Mutating a minibinder against a phage exonuclease

The target is an exonuclease from an unclassified Autographiviridae phage, or possibly one domain of it: MSRTILIDADITLYQVAVTNEEPTRFHNGLWVLWADEAKTKKDFDEAIENIVTQTNADDYLLCLTSPTNFRKDILPSYKGNRKETRKPMMLPFLREHVMKNHKYDMRKGLEGDDLLGIYGTDPNAKDERVIFSADKDMKTLPAKHWDADWALVREITEEDANRWWLYQSLTGDTTDGYKGCPKVGPVAANKILEKDCSFDAVVAAFEKANLSIFEATQQAQVARILRYENYDLETDTLKVWEP

The starting design is a 94-residue minibinder: GSDESSLEEIFEKIFKIVERVLKEKKGVEVDFDNAKDDDPLAMALDYENDRATVYVRVGGRAFEININADGSVDVKEIPLEEAQDGFRYLELLQ

Computed backbone of the complex, before any changes:
Amino acid sequence: MSRTILIDADITLYQVAVTNEEPTRFHNGLWVLWADEAKTKKDFDEAIENIVTQTNADDYLLCLTSPTNFRKDILPSYKGNRKETRKPMMLPFLREHVMKNHKYDMRKGLEGDDLLGIYGTDPNAKDERVIFSADKDMKTLPAKHWDADWALVREITEEDANRWWLYQSLTGDTTDGYKGCPKVGPVAANKILEKDCSFDAVVAAFEKANLSIFEATQQAQVARILRYENYDLETDTLKVWEP
Amino acid sequence: GSDESSLEEIFEKIFKIVERVLKEKKGVEVDFDNAKDDDPLAMALDYENDRATVYVRVGGRAFEININADGSVDVKEIPLEEAQDGFRYLELLQ
């Protein structure tokens, strides 16, 4: 009945901040990078209003990534290369603006994606919760997702979401700094899961590569976007998935 | 809609403020009339409230300078890495 759109805010913050930067060469050759603070904040607010409008939502929640990530405690290489991505000058100003003027959540140790999962898979929610994100990893969440290409809601079943999660545990993601199972690519991962869509099948694949359930568990834990059962919002208690 | 000559006048006013406060409050000399590509600036301008935040790198040091609506100016030395992302973009343009 009432719809709440759960927004992957990090990408919107980045895009608005970048598009508002203006490099200007002053008459003496000096480069100045400047941004109009008020226009940047207005552009961000308009982007959020457009999302709420296009999704026919009654309410929204901006989900923000915290400076820390629990996955780095499990696998130190996780997202280790992300420090080299340039951060726009206005990003801190926009984050402050969100915290003062918008409905948002940000939790120590969590990515914005984890909050999308926690809120989006809540079985006790009284409202319809729809995830708004272009991130392909959202397929690992058994939730309602906004499909921007078709302007409609698609629901992913728990069975399909778990298959995607196990698939990523096998293939890894080198951009995110977790390697999955050695020599297991997309074709091999699909064949494994077609025969047995279970974590036991993932473990068996790691054992064939002379690894153990420890490595398989580690990969599965970092690949898993948190769901409602993985985090207690009232106590801020993380319950990392375990086999 | 600002006149570009009006924007340059704003930049020049900001440059003079920054030169003055760095010398007075931090003992740092910078001359933007002769600073070509060595000492770039990044700034967030708030035209509606007559405020500006300026980030400047000079001599391996970095500063955040807040020009307030009442004319007061605050200067804070910041870690170079906190300013670096704005300057990285400008360096790529060179």

The site centres on the target's strands between Pro23 and Asp36, which offer both hydrophobic side chains and backbone hydrogen bonds. Nearby on the target are Glu37, a loop carrying Arg86, Lys87 and Met89, and a helix carrying Met90 and Phe93.

Nothing here is measured: every structure and outcome is a computed prediction. Each variant adds one mutation to the best design so far, called the reference.

Problem: What's the verdict on L41P, in a binder loop?

Solution: Favourable, with better predicted binding. Like leucine, Pro41 rests against the target's Leu30 and keeps a backbone hydrogen bond to Leu33, though the one to Trp31 disappears. The binder's Glu12 also gains contact with the target's His27. Proline restricts the backbone, so it may hold the loop in a shape suited to binding. This variant becomes the reference.

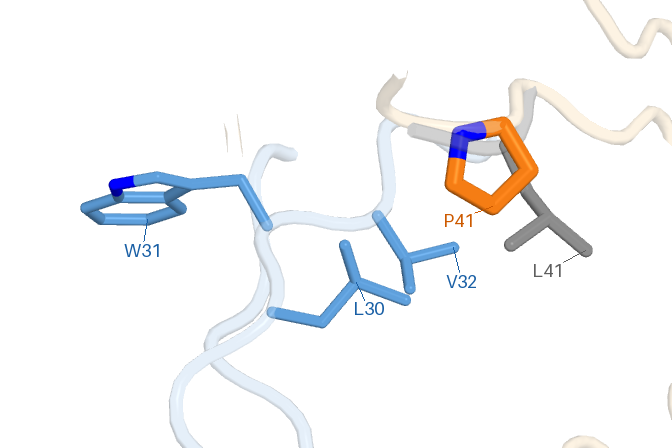
L41P beside the target's Leu30, Trp31 and Val32, with the old side chain in gray, the new one in orange and target residues in blue. The close-ups each come from a single predicted structure, whose polar contacts are dashed; the description keeps to bonds found in a majority of the models.

Problem: In which direction does L93F, in the binder's second helix, shift affinity?

Solution: Neither; predicted affinity is about the same. Leu93 lies against the target's Trp31, whereas phenylalanine meets Pro23. Trading one hydrophobic contact for another seems to bring no net gain, and the reference stays.

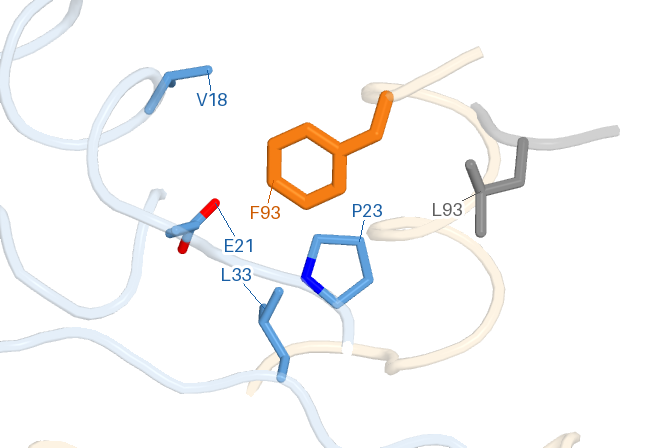
L93F near the target's Val18, Glu21, Pro23 and Leu33, with the old binder laid onto the new pose.

Problem: Does Y55H, in the binder's second strand, improve complementarity?

Solution: No, modelled binding worsens. Tyr55 touches the target's Met89 and Phe93, but histidine keeps only Met89. The smaller, more polar ring probably covers this greasy patch less well. New contacts from the binder's Gln84 to the target's Lys87 and Pro88 do not make up the difference.

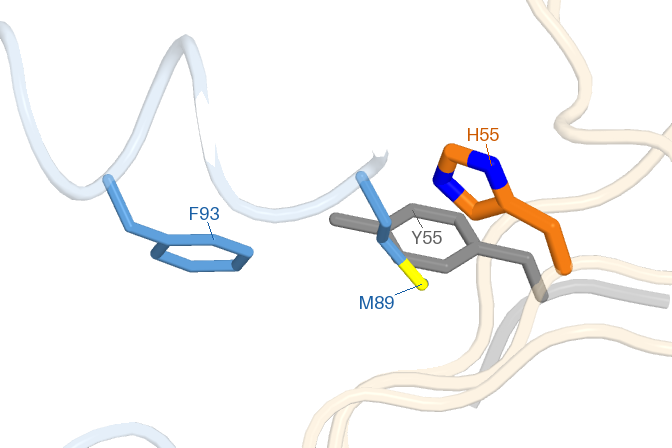
Y55H with the target's Met89 and Phe93.

Problem: Is E8Y, in the binder's first helix, worth synthesizing for tighter binding?

Solution: Probably not; predicted binding looks unchanged. Both side chains sit against the target's Phe26 and His27, while a hydrogen bond moves from the backbone of His27 to that of Arg25. It appears to be an even exchange, so Glu8 stays.

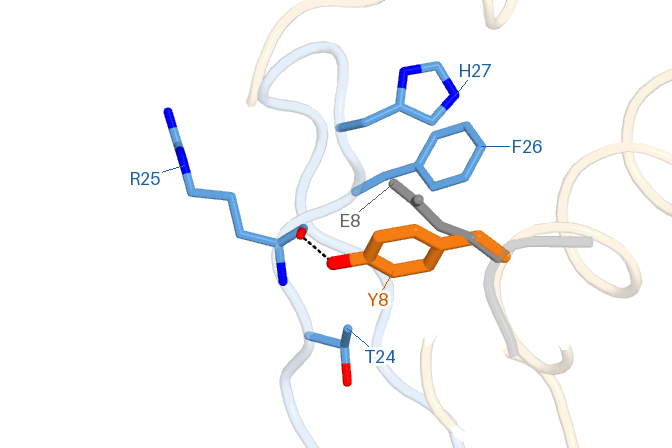
E8Y alongside the target's Arg25, Phe26 and His27.

Problem: Would the binder lose grip with the loop mutation E48L?

Solution: Yes, its grip is expected to loosen. Glu48 only grazes the target's Ala38, and leucine finds no stable partner. Farther away, the binder's Glu12 loses the target's Phe26 and His27, and the binder's Asp33 loses a hydrogen bond to the target's Asn28. The local contacts do not explain those changes.

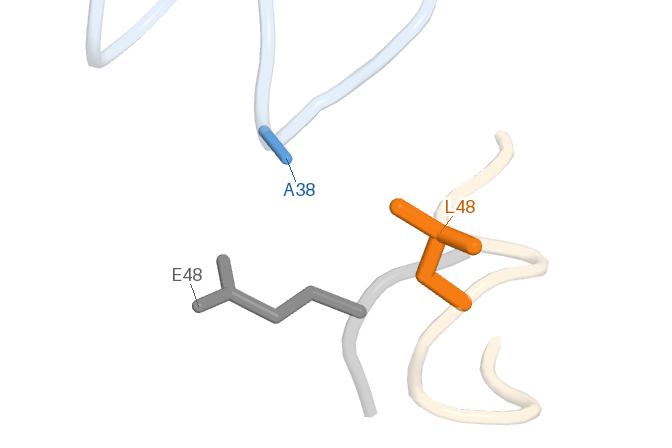
E48L and the target's Ala38.

Problem: What happens to binding with Y55F, back in the binder's second strand?

Solution: Very little, according to the prediction. Phenylalanine retains tyrosine's contacts with the target's Met89 and Phe93. Taken with Y55H, this suggests that the six-membered aromatic ring matters and the hydroxyl is dispensable. The reference keeps Tyr55.

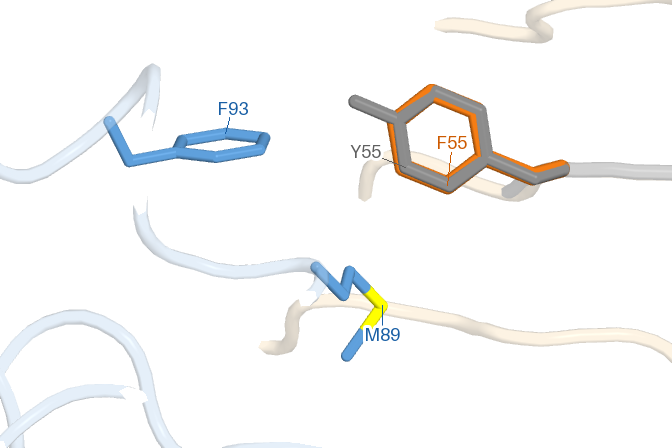
Y55F next to the target's Met89 and Phe93.

Problem: What's the verdict on D46A, in the binder's first strand?

Solution: Unfavourable, with far weaker predicted binding. Asp46 sits against the target's Glu37, so removing a negative charge might look helpful. Yet alanine only brushes the target's Ala35, Met89 and Met90, and the binder shifts. Its Glu8 loses the target's His27, and its Phe11 loses the target's Thr24 and Val32. Aspartate may help set the pose despite the like charge.

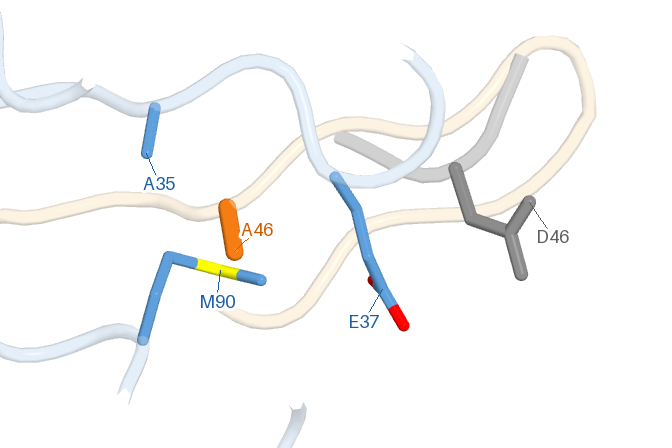
D46A near the target's Ala35, Glu37 and Met90, with the old binder superimposed on the new pose.

Problem: Which way does F15Y, in the binder's first helix, move affinity?

Solution: Downward; predicted affinity drops sharply. Phe15 nestles against the target's Phe26 and Val32, and tyrosine keeps both while adding Leu30. The contacts alone do not explain the drop, but burying a hydroxyl among hydrophobic groups without a hydrogen-bond partner could be costly.

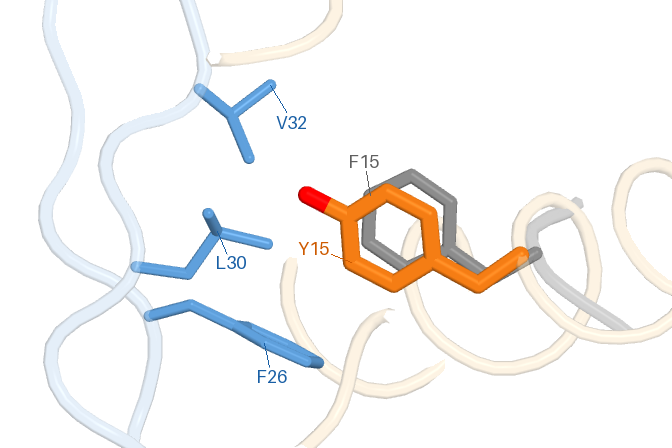
F15Y among the target's Phe26, Leu30 and Val32.

Problem: Does F11N, in the same helix, improve the fit at the interface?

Solution: No, computed binding is much worse. Phe11 spans the target's Thr24, Phe26, Val32 and Trp34, while asparagine reaches only Phe26. The binder's neighbouring Phe15 also loses its contact with the target's Phe26. A small polar amide probably cannot replace the ring at the centre of this hydrophobic cluster.

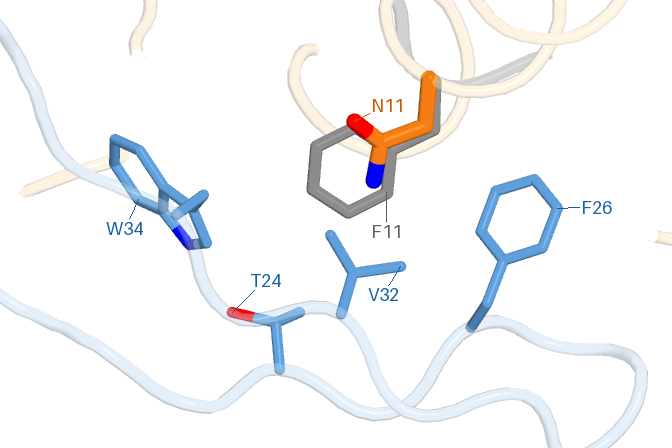
F11N with the target's Thr24, Phe26, Val32 and Trp34.

Problem: If tighter binding is the goal, is the binder loop variant D37E worth making?

Solution: Probably not, as modelled binding hardly changes. Asp37 forms a salt bridge with the target's Arg25 and a hydrogen bond to the backbone of Trp31. The longer glutamate keeps only the salt bridge, which may be sufficient here. The mutation is not carried forward.

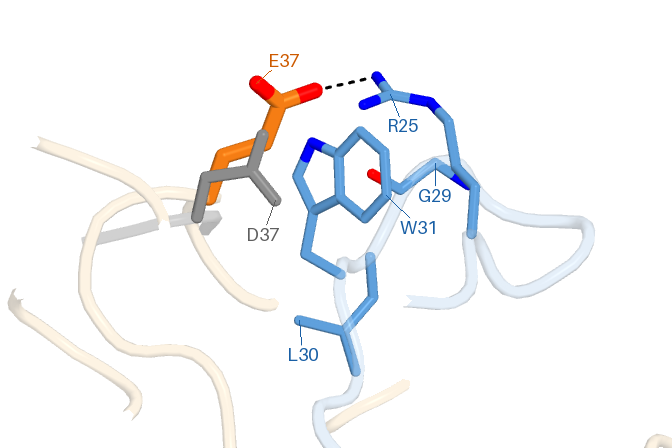
D37E beside the target's Arg25, Gly29, Leu30 and Trp31.

Problem: Would F15M, in the binder's first helix, cost it grip on the target?

Solution: Yes, the predicted grip loosens. Methionine touches the target's Phe26 and Leu30, where phenylalanine touches Phe26 and Val32. The binder's Pro41 also loses the target's Leu30. Although hydrophobic, a flexible chain seems to fill this space less well than a flat ring.

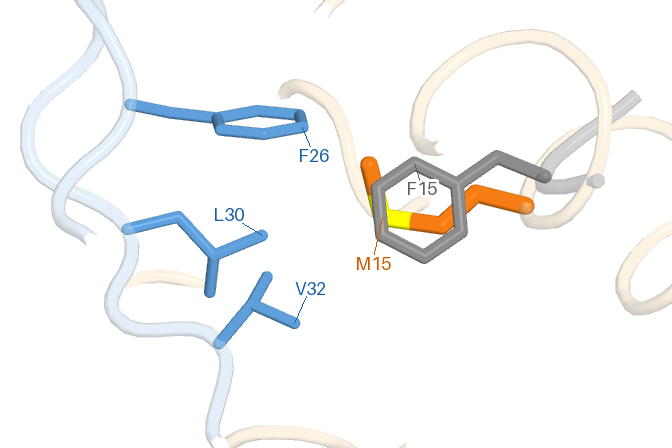
F15M near the target's Phe26, Leu30 and Val32.

Problem: What happens if we go with D46E in the binder's first strand?

Solution: Predicted binding gets much weaker. Glutamate keeps a negative charge near the target's Glu37, but now leans on Met89 and Met90 instead. The pose shifts, new backbone hydrogen bonds form, and the binder's Glu8 and Phe11 lose the same contacts as with alanine. Charge alone apparently cannot stand in for aspartate.

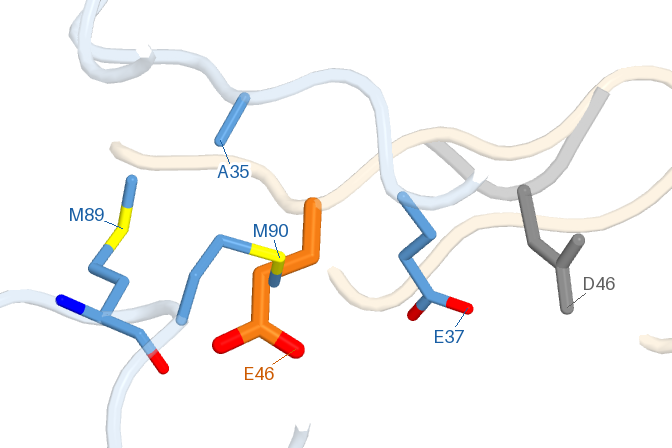
D46E with the target's Glu37, Met89 and Met90, the old binder overlaid on the new pose.

Problem: What's the verdict on D46M, at the same position?

Solution: Unfavourable; computed binding is far weaker. Methionine keeps contact with the target's Glu37 and adds Met89, Met90 and Phe93, but the pose moves and the binder's first helix again loses contacts. Small, acidic and hydrophobic replacements all displace the binder, suggesting that aspartate's particular size and polarity matter together.

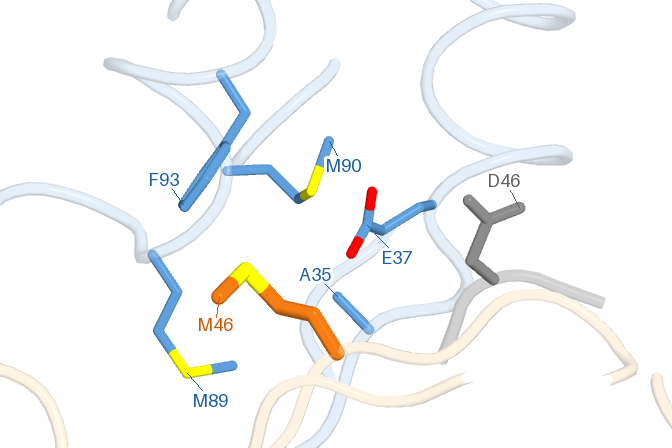
D46M near the target's Glu37, Met89, Met90 and Phe93, with the old binder laid onto the new pose.

Problem: In which direction does A42I, also in the binder's first strand, shift affinity?

Solution: Downward, and by a large predicted margin. Ala42 touches the target's Leu33, and isoleucine reaches Met89 as well. Despite some gains elsewhere, the binder's Tyr55 loses that same methionine, and its Phe15 loses the target's Val32. The branched side chain may crowd a closely fitted region.

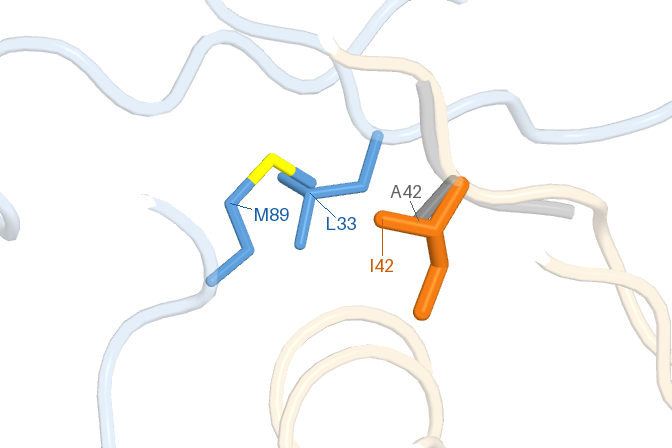
A42I with the target's Leu33 and Met89.

Problem: Does F32H, in a binder loop, improve complementarity?

Solution: No, predicted binding worsens greatly. Phe32 makes a backbone hydrogen bond to the target's Asn28, whereas histidine holds no lasting target contact. The binder's Glu12 and Phe15 also lose the target's Phe26. Since histidine has the same backbone, the phenyl ring probably acts indirectly, positioning the loop and the first helix.

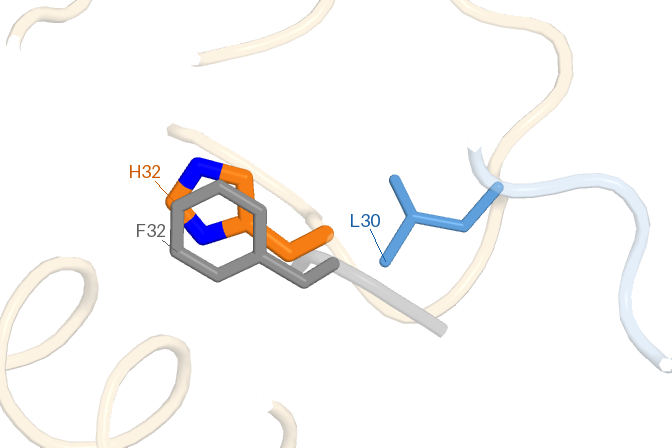
F32H beside the target's Leu30.

Problem: Is G86N, in the binder's second helix, worth synthesizing for tighter binding?

Solution: Likely yes, since predicted binding improves. Gly86 only skims the target's Leu33, while asparagine settles against Met89. The binder's Asp85 gains a hydrogen bond to the backbone of the target's Lys87, and its Leu92 meets the target's Arg86, although its Tyr55 loses the target's Phe93. Replacing flexible glycine may both steady the helix and fill a gap. This variant becomes the reference.

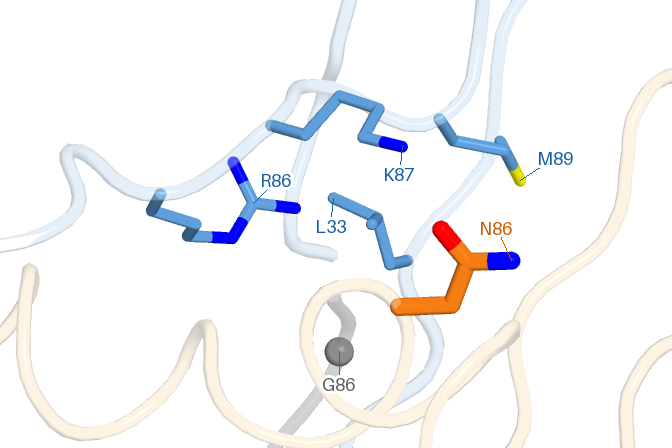
G86N among the target's Leu33, Arg86, Lys87 and Met89.

The best design overall carries L41P and G86N. It is predicted to bind far better than the starting design, and its interface is modelled with confidence.

Its sequence is: GSDESSLEEIFEKIFKIVERVLKEKKGVEVDFDNAKDDDPPAMALDYENDRATVYVRVGGRAFEININADGSVDVKEIPLEEAQDNFRYLELLQ

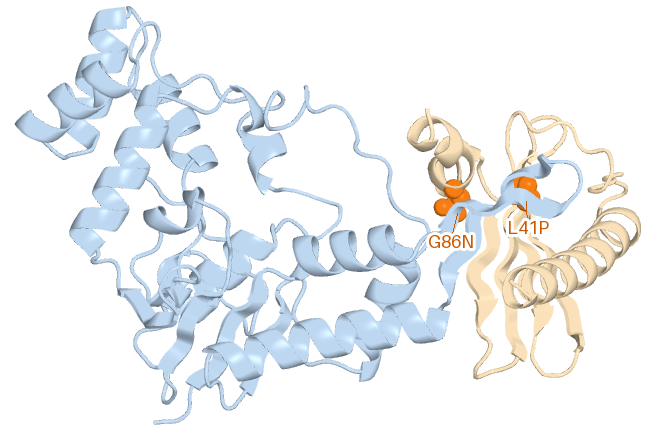
The final complex, with the target in pale blue, the binder in pale orange and the side chains from L41P and G86N as orange spheres.

For this target, the predictions favour a binder that pairs with its strand and covers the adjoining hydrophobic surface. The binder's Pro41, Met43 and Leu45 supply backbone hydrogen bonds to the target's Leu33, Ala35 and Glu37. Phenylalanines at binder positions 11 and 15 together cover the target's Phe26, Val32 and Trp34, and another at 32 seems to support the nearby loop. Around the target's Met89, the binder does best with tyrosine or phenylalanine at 55 and asparagine rather than glycine at 86.

The predictions also favour proline at binder position 41, a small alanine at 42, aspartate at 46 and glutamate over leucine at 48, while positions 8, 37 and 93 tolerate the swaps tried. They argue against putting polar groups into the phenylalanine positions, adding bulk at 42, or replacing Asp46 simply because it faces a like charge. Extra contacts at one residue are a poor bargain when they disturb the rest of the interface.